How does a binder grip a surface where small nonpolar patches sit among histidines, acids and arginines? That is the chemical problem at this site on a DUF493 domain-containing protein, where covering a greasy side chain can also mean taking water away from a charged neighbor.

The target sequence: METTPELQLDYPCHWEYKLVLSVEHNVTTLVQEILEERIHEVRKSQNSTKGNYASYTLRVLVHNADDRKMLFHLLKSHQHIKFVL

The starting binder, a 126-residue nanobody: QVQLQESGGGLVQAGGSLRLSCAASGRTSSIQETGWYRQAPGKEREFVATISRGGSTYYADSVKGRFTISRDNAKNTVYLQMNSLKPEDTAVYYCAAFARNPYYDSGGFFISEVYWGQGTQVTVSS

Here is the predicted structure of the unmutated complex.
Amino acid sequence: METTPELQLDYPCHWEYKLVLSVEHNVTTLVQEILEERIHEVRKSQNSTKGNYASYTLRVLVHNADDRKMLFHLLKSHQHIKFVL
Amino acid sequence: QVQLQESGGGLVQAGGSLRLSCAASGRTSSIQETGWYRQAPGKEREFVATISRGGSTYYADSVKGRFTISRDNAKNTVYLQMNSLKPEDTAVYYCAAFARNPYYDSGGFFISEVYWGQGTQVTVSS
């Protein structure tokens, strides 16, 4: 239950999350629900479809470590996002 | 292609207020987000607040409830209203604008550019 060592990044920076979700969901719509007007872009990962799931790269402008960690939690908790890496 | 000019810094007693301004010029239509960072002597630069083109705001925990970021689109100016100032708010405050560049990186994402102002000193005396 101990925290891992803090990742050292120069903020602000663009951070990438990998998202896995069912092909039946629209990633752009899901990400928009979470990030709203935050600077972001999402693209499907190359060779990313496996069965009923696809993976995507979400790039987000993050302002500090708390921001990056909060966004990870919000993405991970979304009912239609299967995995966040 | 974007230039930022901060103003409104100065000396104020603890508990007082200041309003910082960040006027943008140049290719301002490319700006997607504008914000404030600050750097105290001997410390790393830290995030303070941002406002998006659509008006969404985000604040560092240390300033929530005391600082308000806002924008006047007609003047291409972003403001930081700082209330209930504390000595630990003493720093040089920098305006930053995050602009979308029409070029793409190797991953197929738009390249973003960051523009910084020269900074304005805020000193809060006890």

All structures and outcomes here come from a prediction model, and real binding may differ. Residues are numbered sequentially along each chain, without an antibody numbering scheme. Each trial makes one edit to the parent sequence, meaning the best design so far, and is compared with it.

## Trial 1: Glu33→Leu

The binder's Glu33, in CDR1, rests against target Ile39 and hydrogen-bonds to target His63. If the binder takes on Glu33→Leu, its predicted engagement is greatly impaired. The model finds no reliable bound arrangement, perhaps because leucine cannot supply that hydrogen bond.

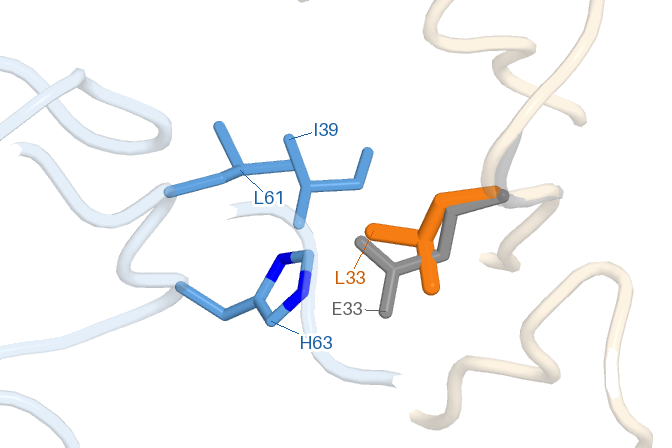
Glu33→Leu laid onto the parent's pose, with the old side chain gray, the new one orange, and target Ile39, Leu61 and His63 blue. Each close-up shows one of several predicted models, with close polar atoms joined by dashes; the text follows the consensus of the predictions, so the two can differ.

## Trial 2: Phe98→Leu

Phe98, in CDR3, lies against target Pro12, Leu61 and His63. The model classes Phe98→Leu as affinity-reducing. It cannot place this variant with confidence, so poorer coverage of the patch is only a possible explanation.

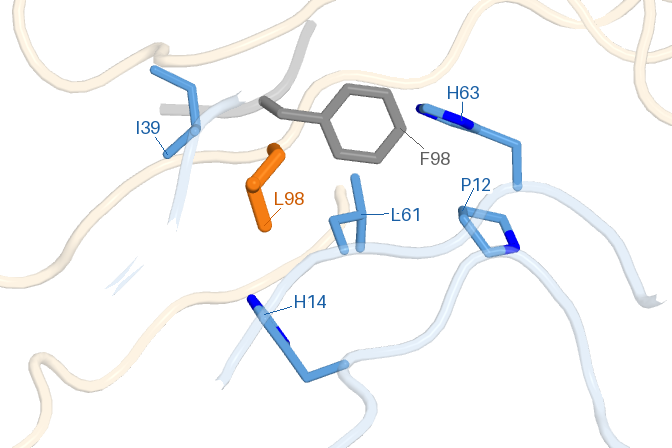
Phe98→Leu among target Pro12, His14, Ile39, Leu61 and His63.

## Trial 3: Gly54→Asn

Gly54, in CDR2, only grazes target Glu37. Predicted affinity after Gly54→Asn is reduced. Asparagine makes the same faint contact, so the contacts do not explain the drop.

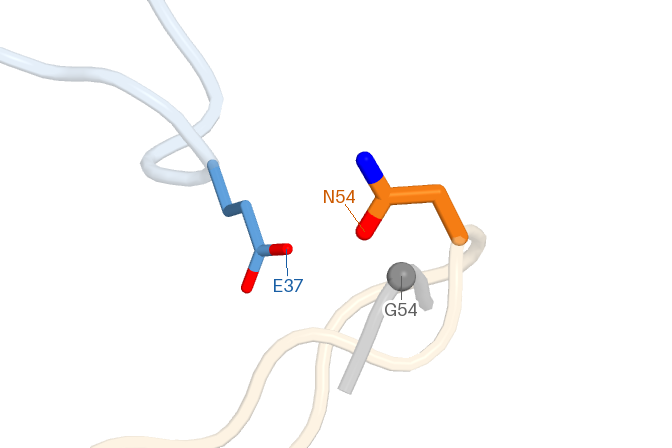
Gly54→Asn beside target Glu37.

## Trial 4: Ser112→Tyr

Ser112, in CDR3, touches target His14 and hydrogen-bonds to it. From what the model says, Ser112→Tyr likely enhances binding, and the edit joins the parent sequence.

Tyrosine gives up the hydrogen bond but spans target His14 and Ile39, suggesting that the ring's broader coverage is worth more. Elsewhere, the backbone of binder Gly55 gains a hydrogen bond to target Glu37, and binder Tyr58 reaches target Met70.

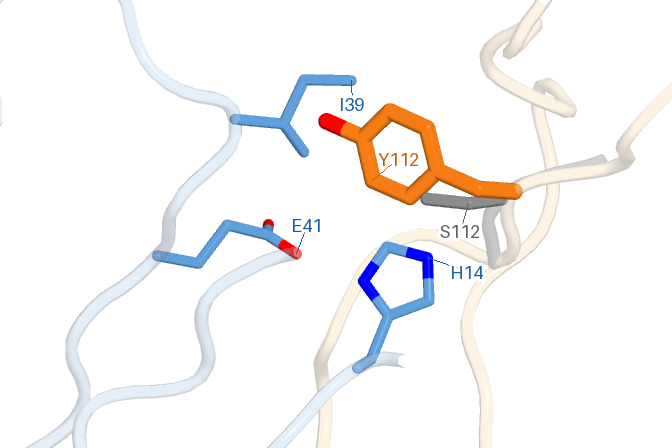
Ser112→Tyr with target His14, Ile39 and Glu41.

## Trial 5: Ser56→Asn

Ser56, in CDR2, sits against target Glu37 and hydrogen-bonds to it through both backbone and side chain. With Ser56→Asn, engagement is expected to be impaired. Asparagine stays in contact but makes neither bond, and binder Gly55 loses its bond too. The longer side chain may unsettle this turn.

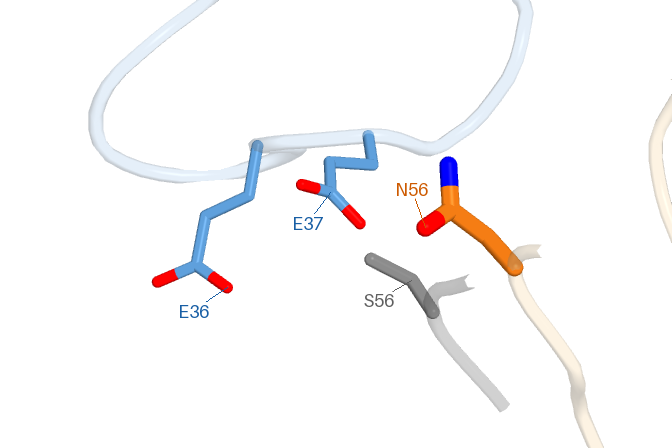
Ser56→Asn near target Glu36 and Glu37.

## Trial 6: Glu33→Arg

This edit reverses the charge of the binder glutamate that meets target Ile39 and His63. The prediction classes Glu33→Arg as strongly affinity-reducing. No convincing complex emerges. Arginine is longer and cannot accept a hydrogen bond as glutamate does, and either difference could spoil the fit.

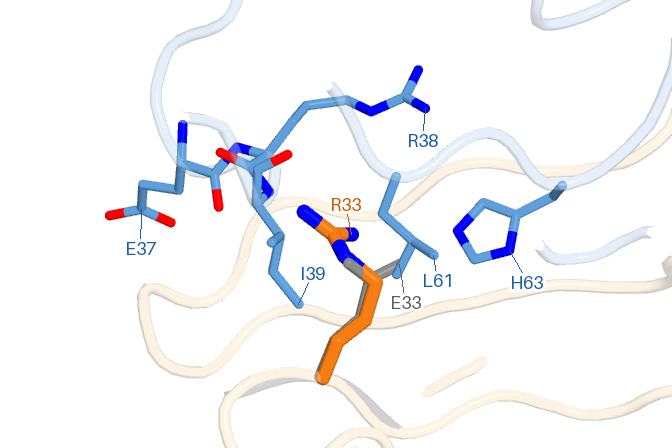
Glu33→Arg laid onto the parent's pose, with target Glu37, Arg38, Ile39, Leu61 and His63.

## Trial 7: Phe98→Ile

A branched side chain replaces the ring covering target Pro12, Leu61 and His63. Computed affinity after Phe98→Ile is about unchanged, and the parent sequence keeps phenylalanine.

Isoleucine retains target Pro12 and Leu61 and trades His63 for Ile39, while binder Val114 also reaches Pro12. These gains may offset the hydrogen bonds lost by binder Tyr37 and Gly55.

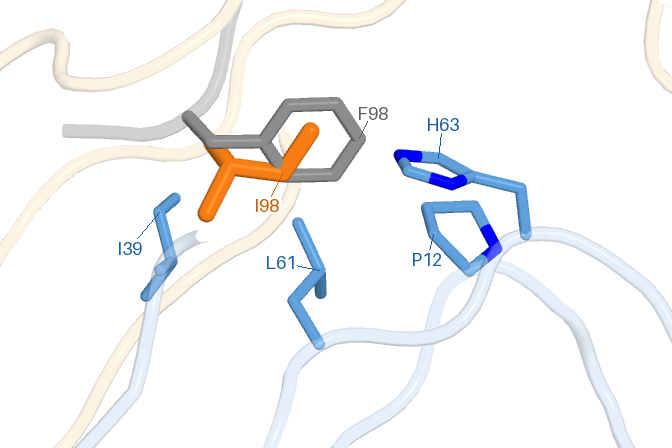
Phe98→Ile with target Pro12, Ile39, Leu61 and His63.

## Trial 8: Tyr58→Leu

Tyr58, in CDR2, leans on target Asp67 and Met70. According to the model, Tyr58→Leu likely enhances binding, so it is carried forward alongside Tyr112. Leucine only brushes target Arg38, His63 and Asp67. A smaller nonpolar group may be easier to accommodate, though such light contacts do not establish why.

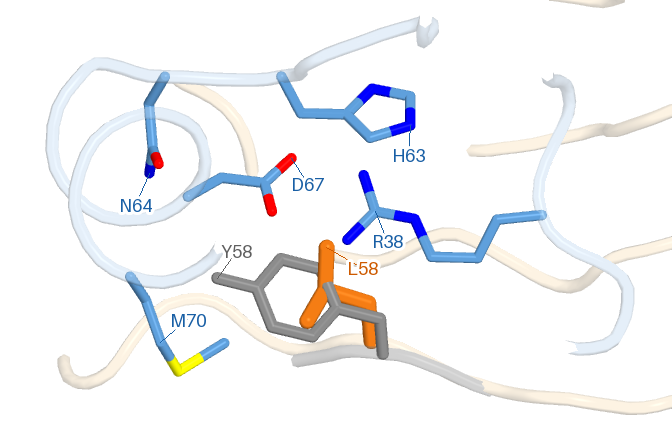
Tyr58→Leu with target Arg38, His63, Asn64, Asp67 and Met70.

## Trial 9: Leu58→Asp

The new Leu58 sits just within reach of target Arg38, His63 and Asp67. If the binder takes on Leu58→Asp, its modelled engagement is severely impaired. The variant has no dependable docking position, plausibly because its carboxylate repels target Asp67.

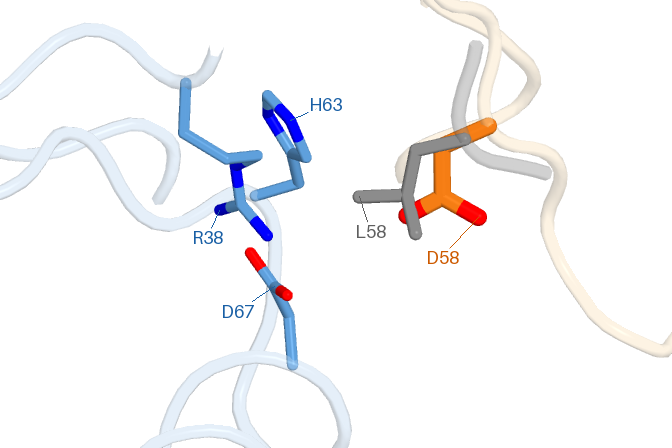
Leu58→Asp with target Arg38, His63 and Asp67.

## Trial 10: Leu58→Lys

Now a positive charge replaces the leucine near target Arg38, His63 and Asp67. Leu58→Lys is predicted to be strongly affinity-reducing.

Lysine forms a salt bridge with target Asp67, but also brings its charge close to target Arg38, and binder Ser52 and Ser56 lose their hydrogen bonds to target Glu37. With both charges present on the target, either sign probably meets some repulsion.

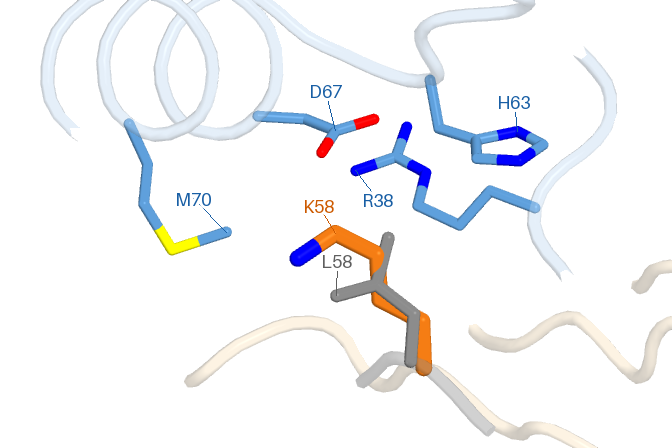
Leu58→Lys with target Arg38, His63, Asp67 and Met70.

## Trial 11: Phe98→Trp

This edit enlarges the ring facing target Pro12, Leu61 and His63. Predicted affinity after Phe98→Trp is essentially unchanged, so phenylalanine stays. Tryptophan keeps those partners and adds target Ile39, a gain perhaps cancelled as binder Ser52 and Ser56 lose their bonds to target Glu37.

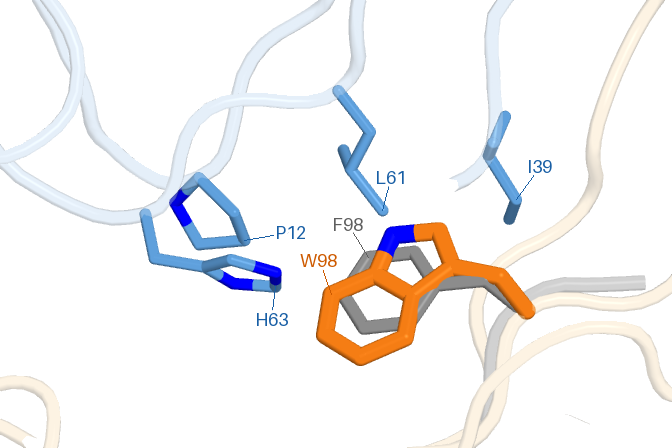
Phe98→Trp with target Pro12, Ile39, Leu61 and His63.

## Trial 12: Tyr104→Phe

Tyr104, in CDR3, has no lasting contact with the target. The model suggests that Tyr104→Phe has little effect on binding, and it is not kept. Phenylalanine is equally unengaged, so the hydroxyl appears dispensable.

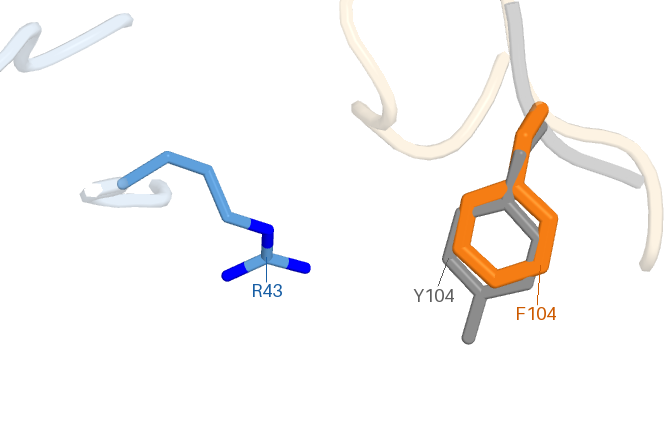
Tyr104→Phe with target Arg43.

## Trial 13: Phe98→Leu

Phe98 still covers target Pro12, Leu61 and His63, but the parent sequence now carries Leu58 and Tyr112. If this binder takes on Phe98→Leu, engagement is expected to be greatly impaired.

Leucine holds only target Leu61. Binder Gln32 leaves target Ile39 and binder Tyr37 loses its bond to target His63, although binder Leu58 and Val114 gain contacts. Unlike phenylalanine, isoleucine and tryptophan, leucine misses target Pro12, which may be the important difference.

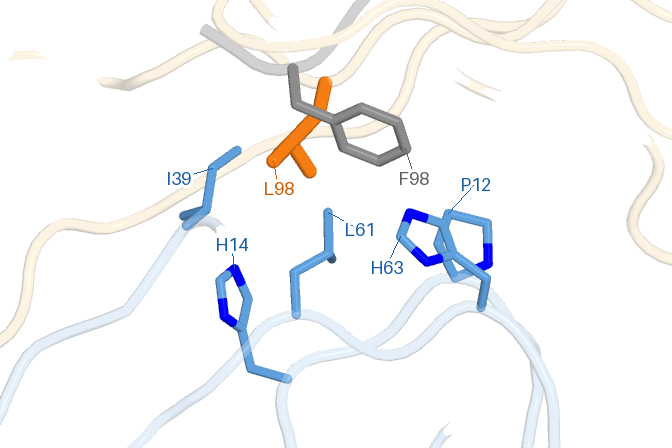
Phe98→Leu with target Pro12, His14, Ile39, Leu61 and His63.

## Trial 14: Leu58→Asn

A neutral amide replaces the leucine skimming target Arg38, His63 and Asp67. The model classes Leu58→Asn as affinity-reducing.

The same light contacts remain. Binder Glu33 gains a hydrogen bond to the backbone of target Ile39, while binder Ser52 and Ser56 lose theirs to target Glu37. The amide may be giving up water without finding a partner.

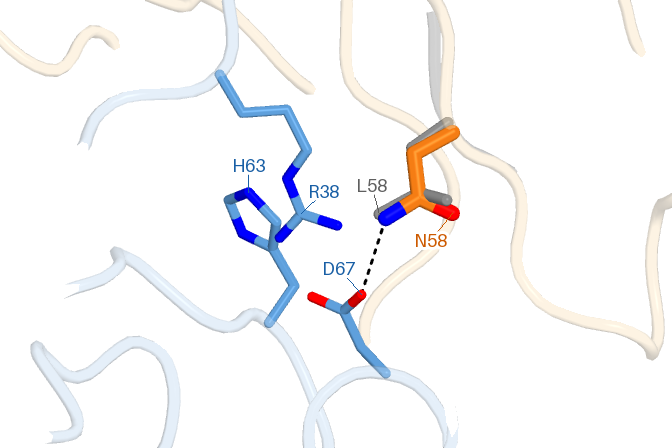
Leu58→Asn with target Arg38, His63 and Asp67.

## Trial 15: Glu33→Tyr

An aromatic ring replaces the glutamate that touches target Ile39 and bonds to target His63. Computed affinity after Glu33→Tyr is sharply reduced.

Tyrosine lies against target Ile39 and Leu61 and hydrogen-bonds to His14 instead of His63. Other contacts shift, bringing binder Asp105 near the like charge of target Glu16. The original His63 bond may help align the whole interface.

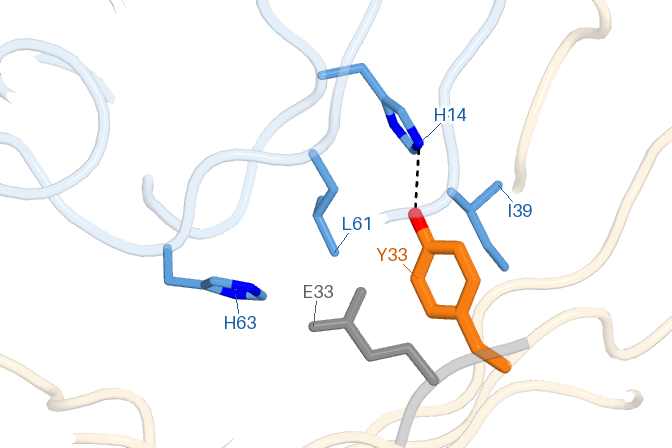
Glu33→Tyr with target His14, Ile39, Leu61 and His63.

## Trial 16: Ser52→Gly

Ser52, in CDR2, hydrogen-bonds to target Glu37. From what the model says, Ser52→Gly likely leaves binding about the same, and serine stays. Glycine hardly reaches the glutamate, but the backbone of binder Gly54 picks up a bond to it, which may compensate.

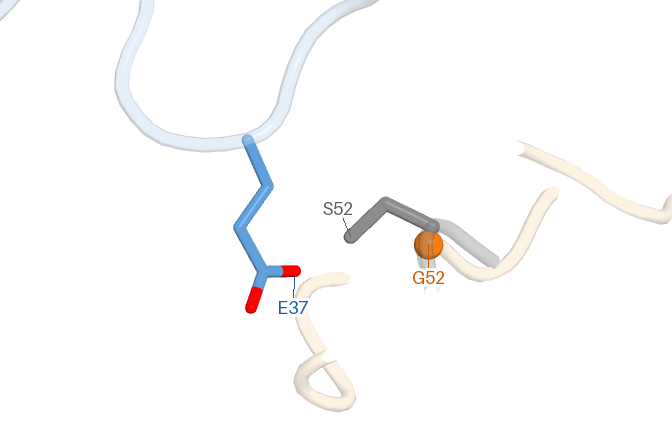
Ser52→Gly beside target Glu37.

## Trial 17: Phe110→Arg

Phe110, in CDR3, rests on Glu41 in a target strand and hydrogen-bonds to it through its own backbone. With Phe110→Arg, engagement is predicted to be enhanced, and the edit enters the parent sequence.

Arginine keeps the backbone bond and adds a salt bridge to target Glu41. A positive partner probably suits this acid better than a nonpolar ring, even though binder Gly108 loses its backbone bond to target Arg43.

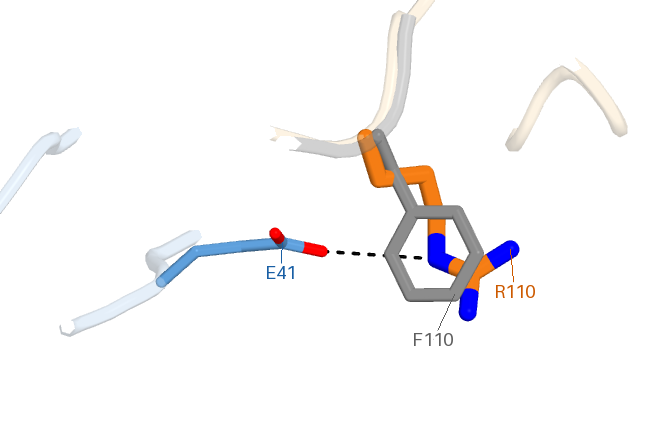
Phe110→Arg beside target Glu41.

## Trial 18: Gln32→Met

Gln32, in CDR1, lies against target Ile39. The model classes Gln32→Met as roughly affinity-neutral, and it is not kept. Methionine touches the same residue, suggesting that the amide is not essential. Binder Ser56 and Gly108 gain hydrogen bonds to target Glu36 and Arg43 respectively, while binder Ser52 loses its bond to target Glu37.

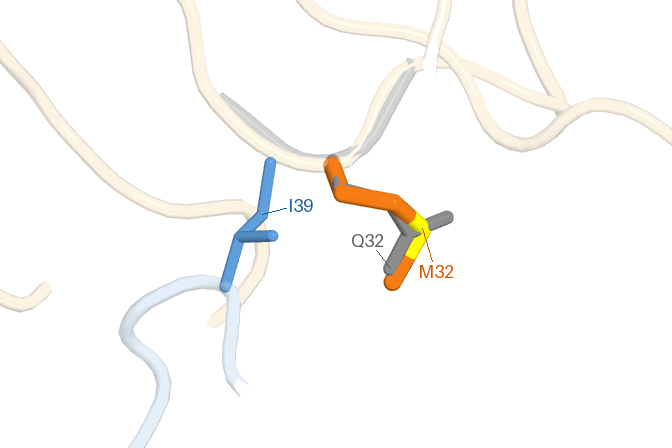
Gln32→Met beside target Ile39.

## Trial 19: Gly108→Ile

Gly108, in CDR3, makes only glancing contact with target Arg43. Predicted affinity after Gly108→Ile is greatly reduced. Isoleucine's contact is just as marginal, and binder Gly107 loses its backbone hydrogen bond to that arginine. The loop may need a shape that glycine adopts easily and a branched residue resists.

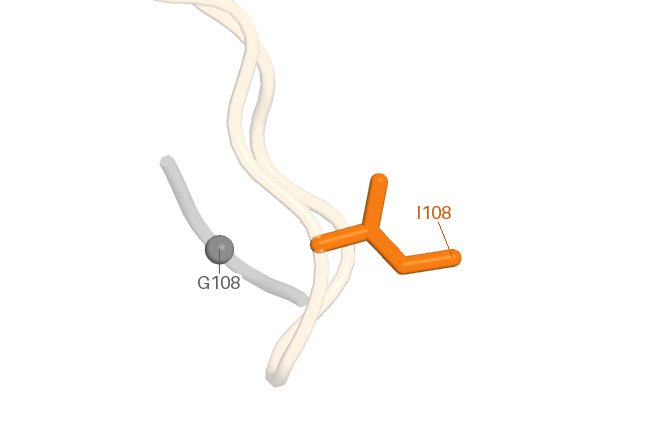
Gly108→Ile, with the old binder laid onto the new pose and no target residue close enough to draw.

## What the target wants

The best design combines Tyr58→Leu, Phe110→Arg and Ser112→Tyr. Its predicted binding ranks far above the start's, with moderate confidence in the modelled interface.

Its sequence: QVQLQESGGGLVQAGGSLRLSCAASGRTSSIQETGWYRQAPGKEREFVATISRGGSTLYADSVKGRFTISRDNAKNTVYLQMNSLKPEDTAVYYCAAFARNPYYDSGGFRIYEVYWGQGTQVTVSS

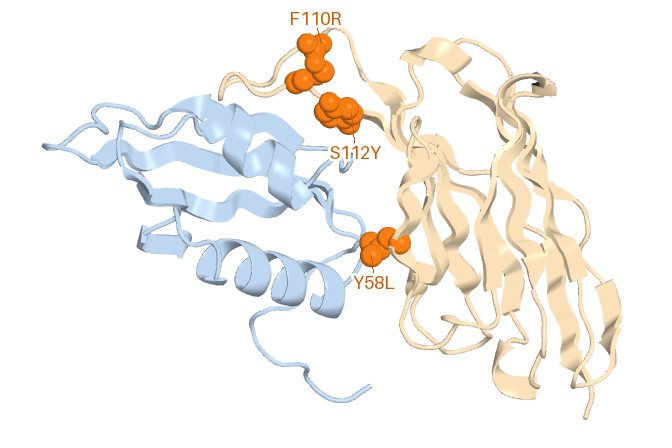
The final complex, with the target pale blue, the binder pale orange and the side chains that differ from the start as orange spheres.

The predictions favor a binder that covers target Pro12, Ile39 and Leu61 while giving target His63 a hydrogen-bond partner. That means glutamate at binder position 33, where every replacement tried fares far worse, and a hydrophobic residue at 98 that reaches the proline: phenylalanine, tryptophan or isoleucine. Tyrosine at 112 extends the cover to target His14. The binder's framework residues Tyr37, Phe47 and Trp116 also make contact, as do Asp105 and Phe109 in CDR3, but all are untested.

Around this center, the model prefers arginine at 110 to pair with target Glu41, serine at 56 beside target Glu37, and nonpolar leucine at 58. It disfavors the larger residues tried in place of binder Gly54 and Gly108, as well as asparagine or either charge at 58. A salt bridge looks most useful where the added charge has no like-charged neighbor.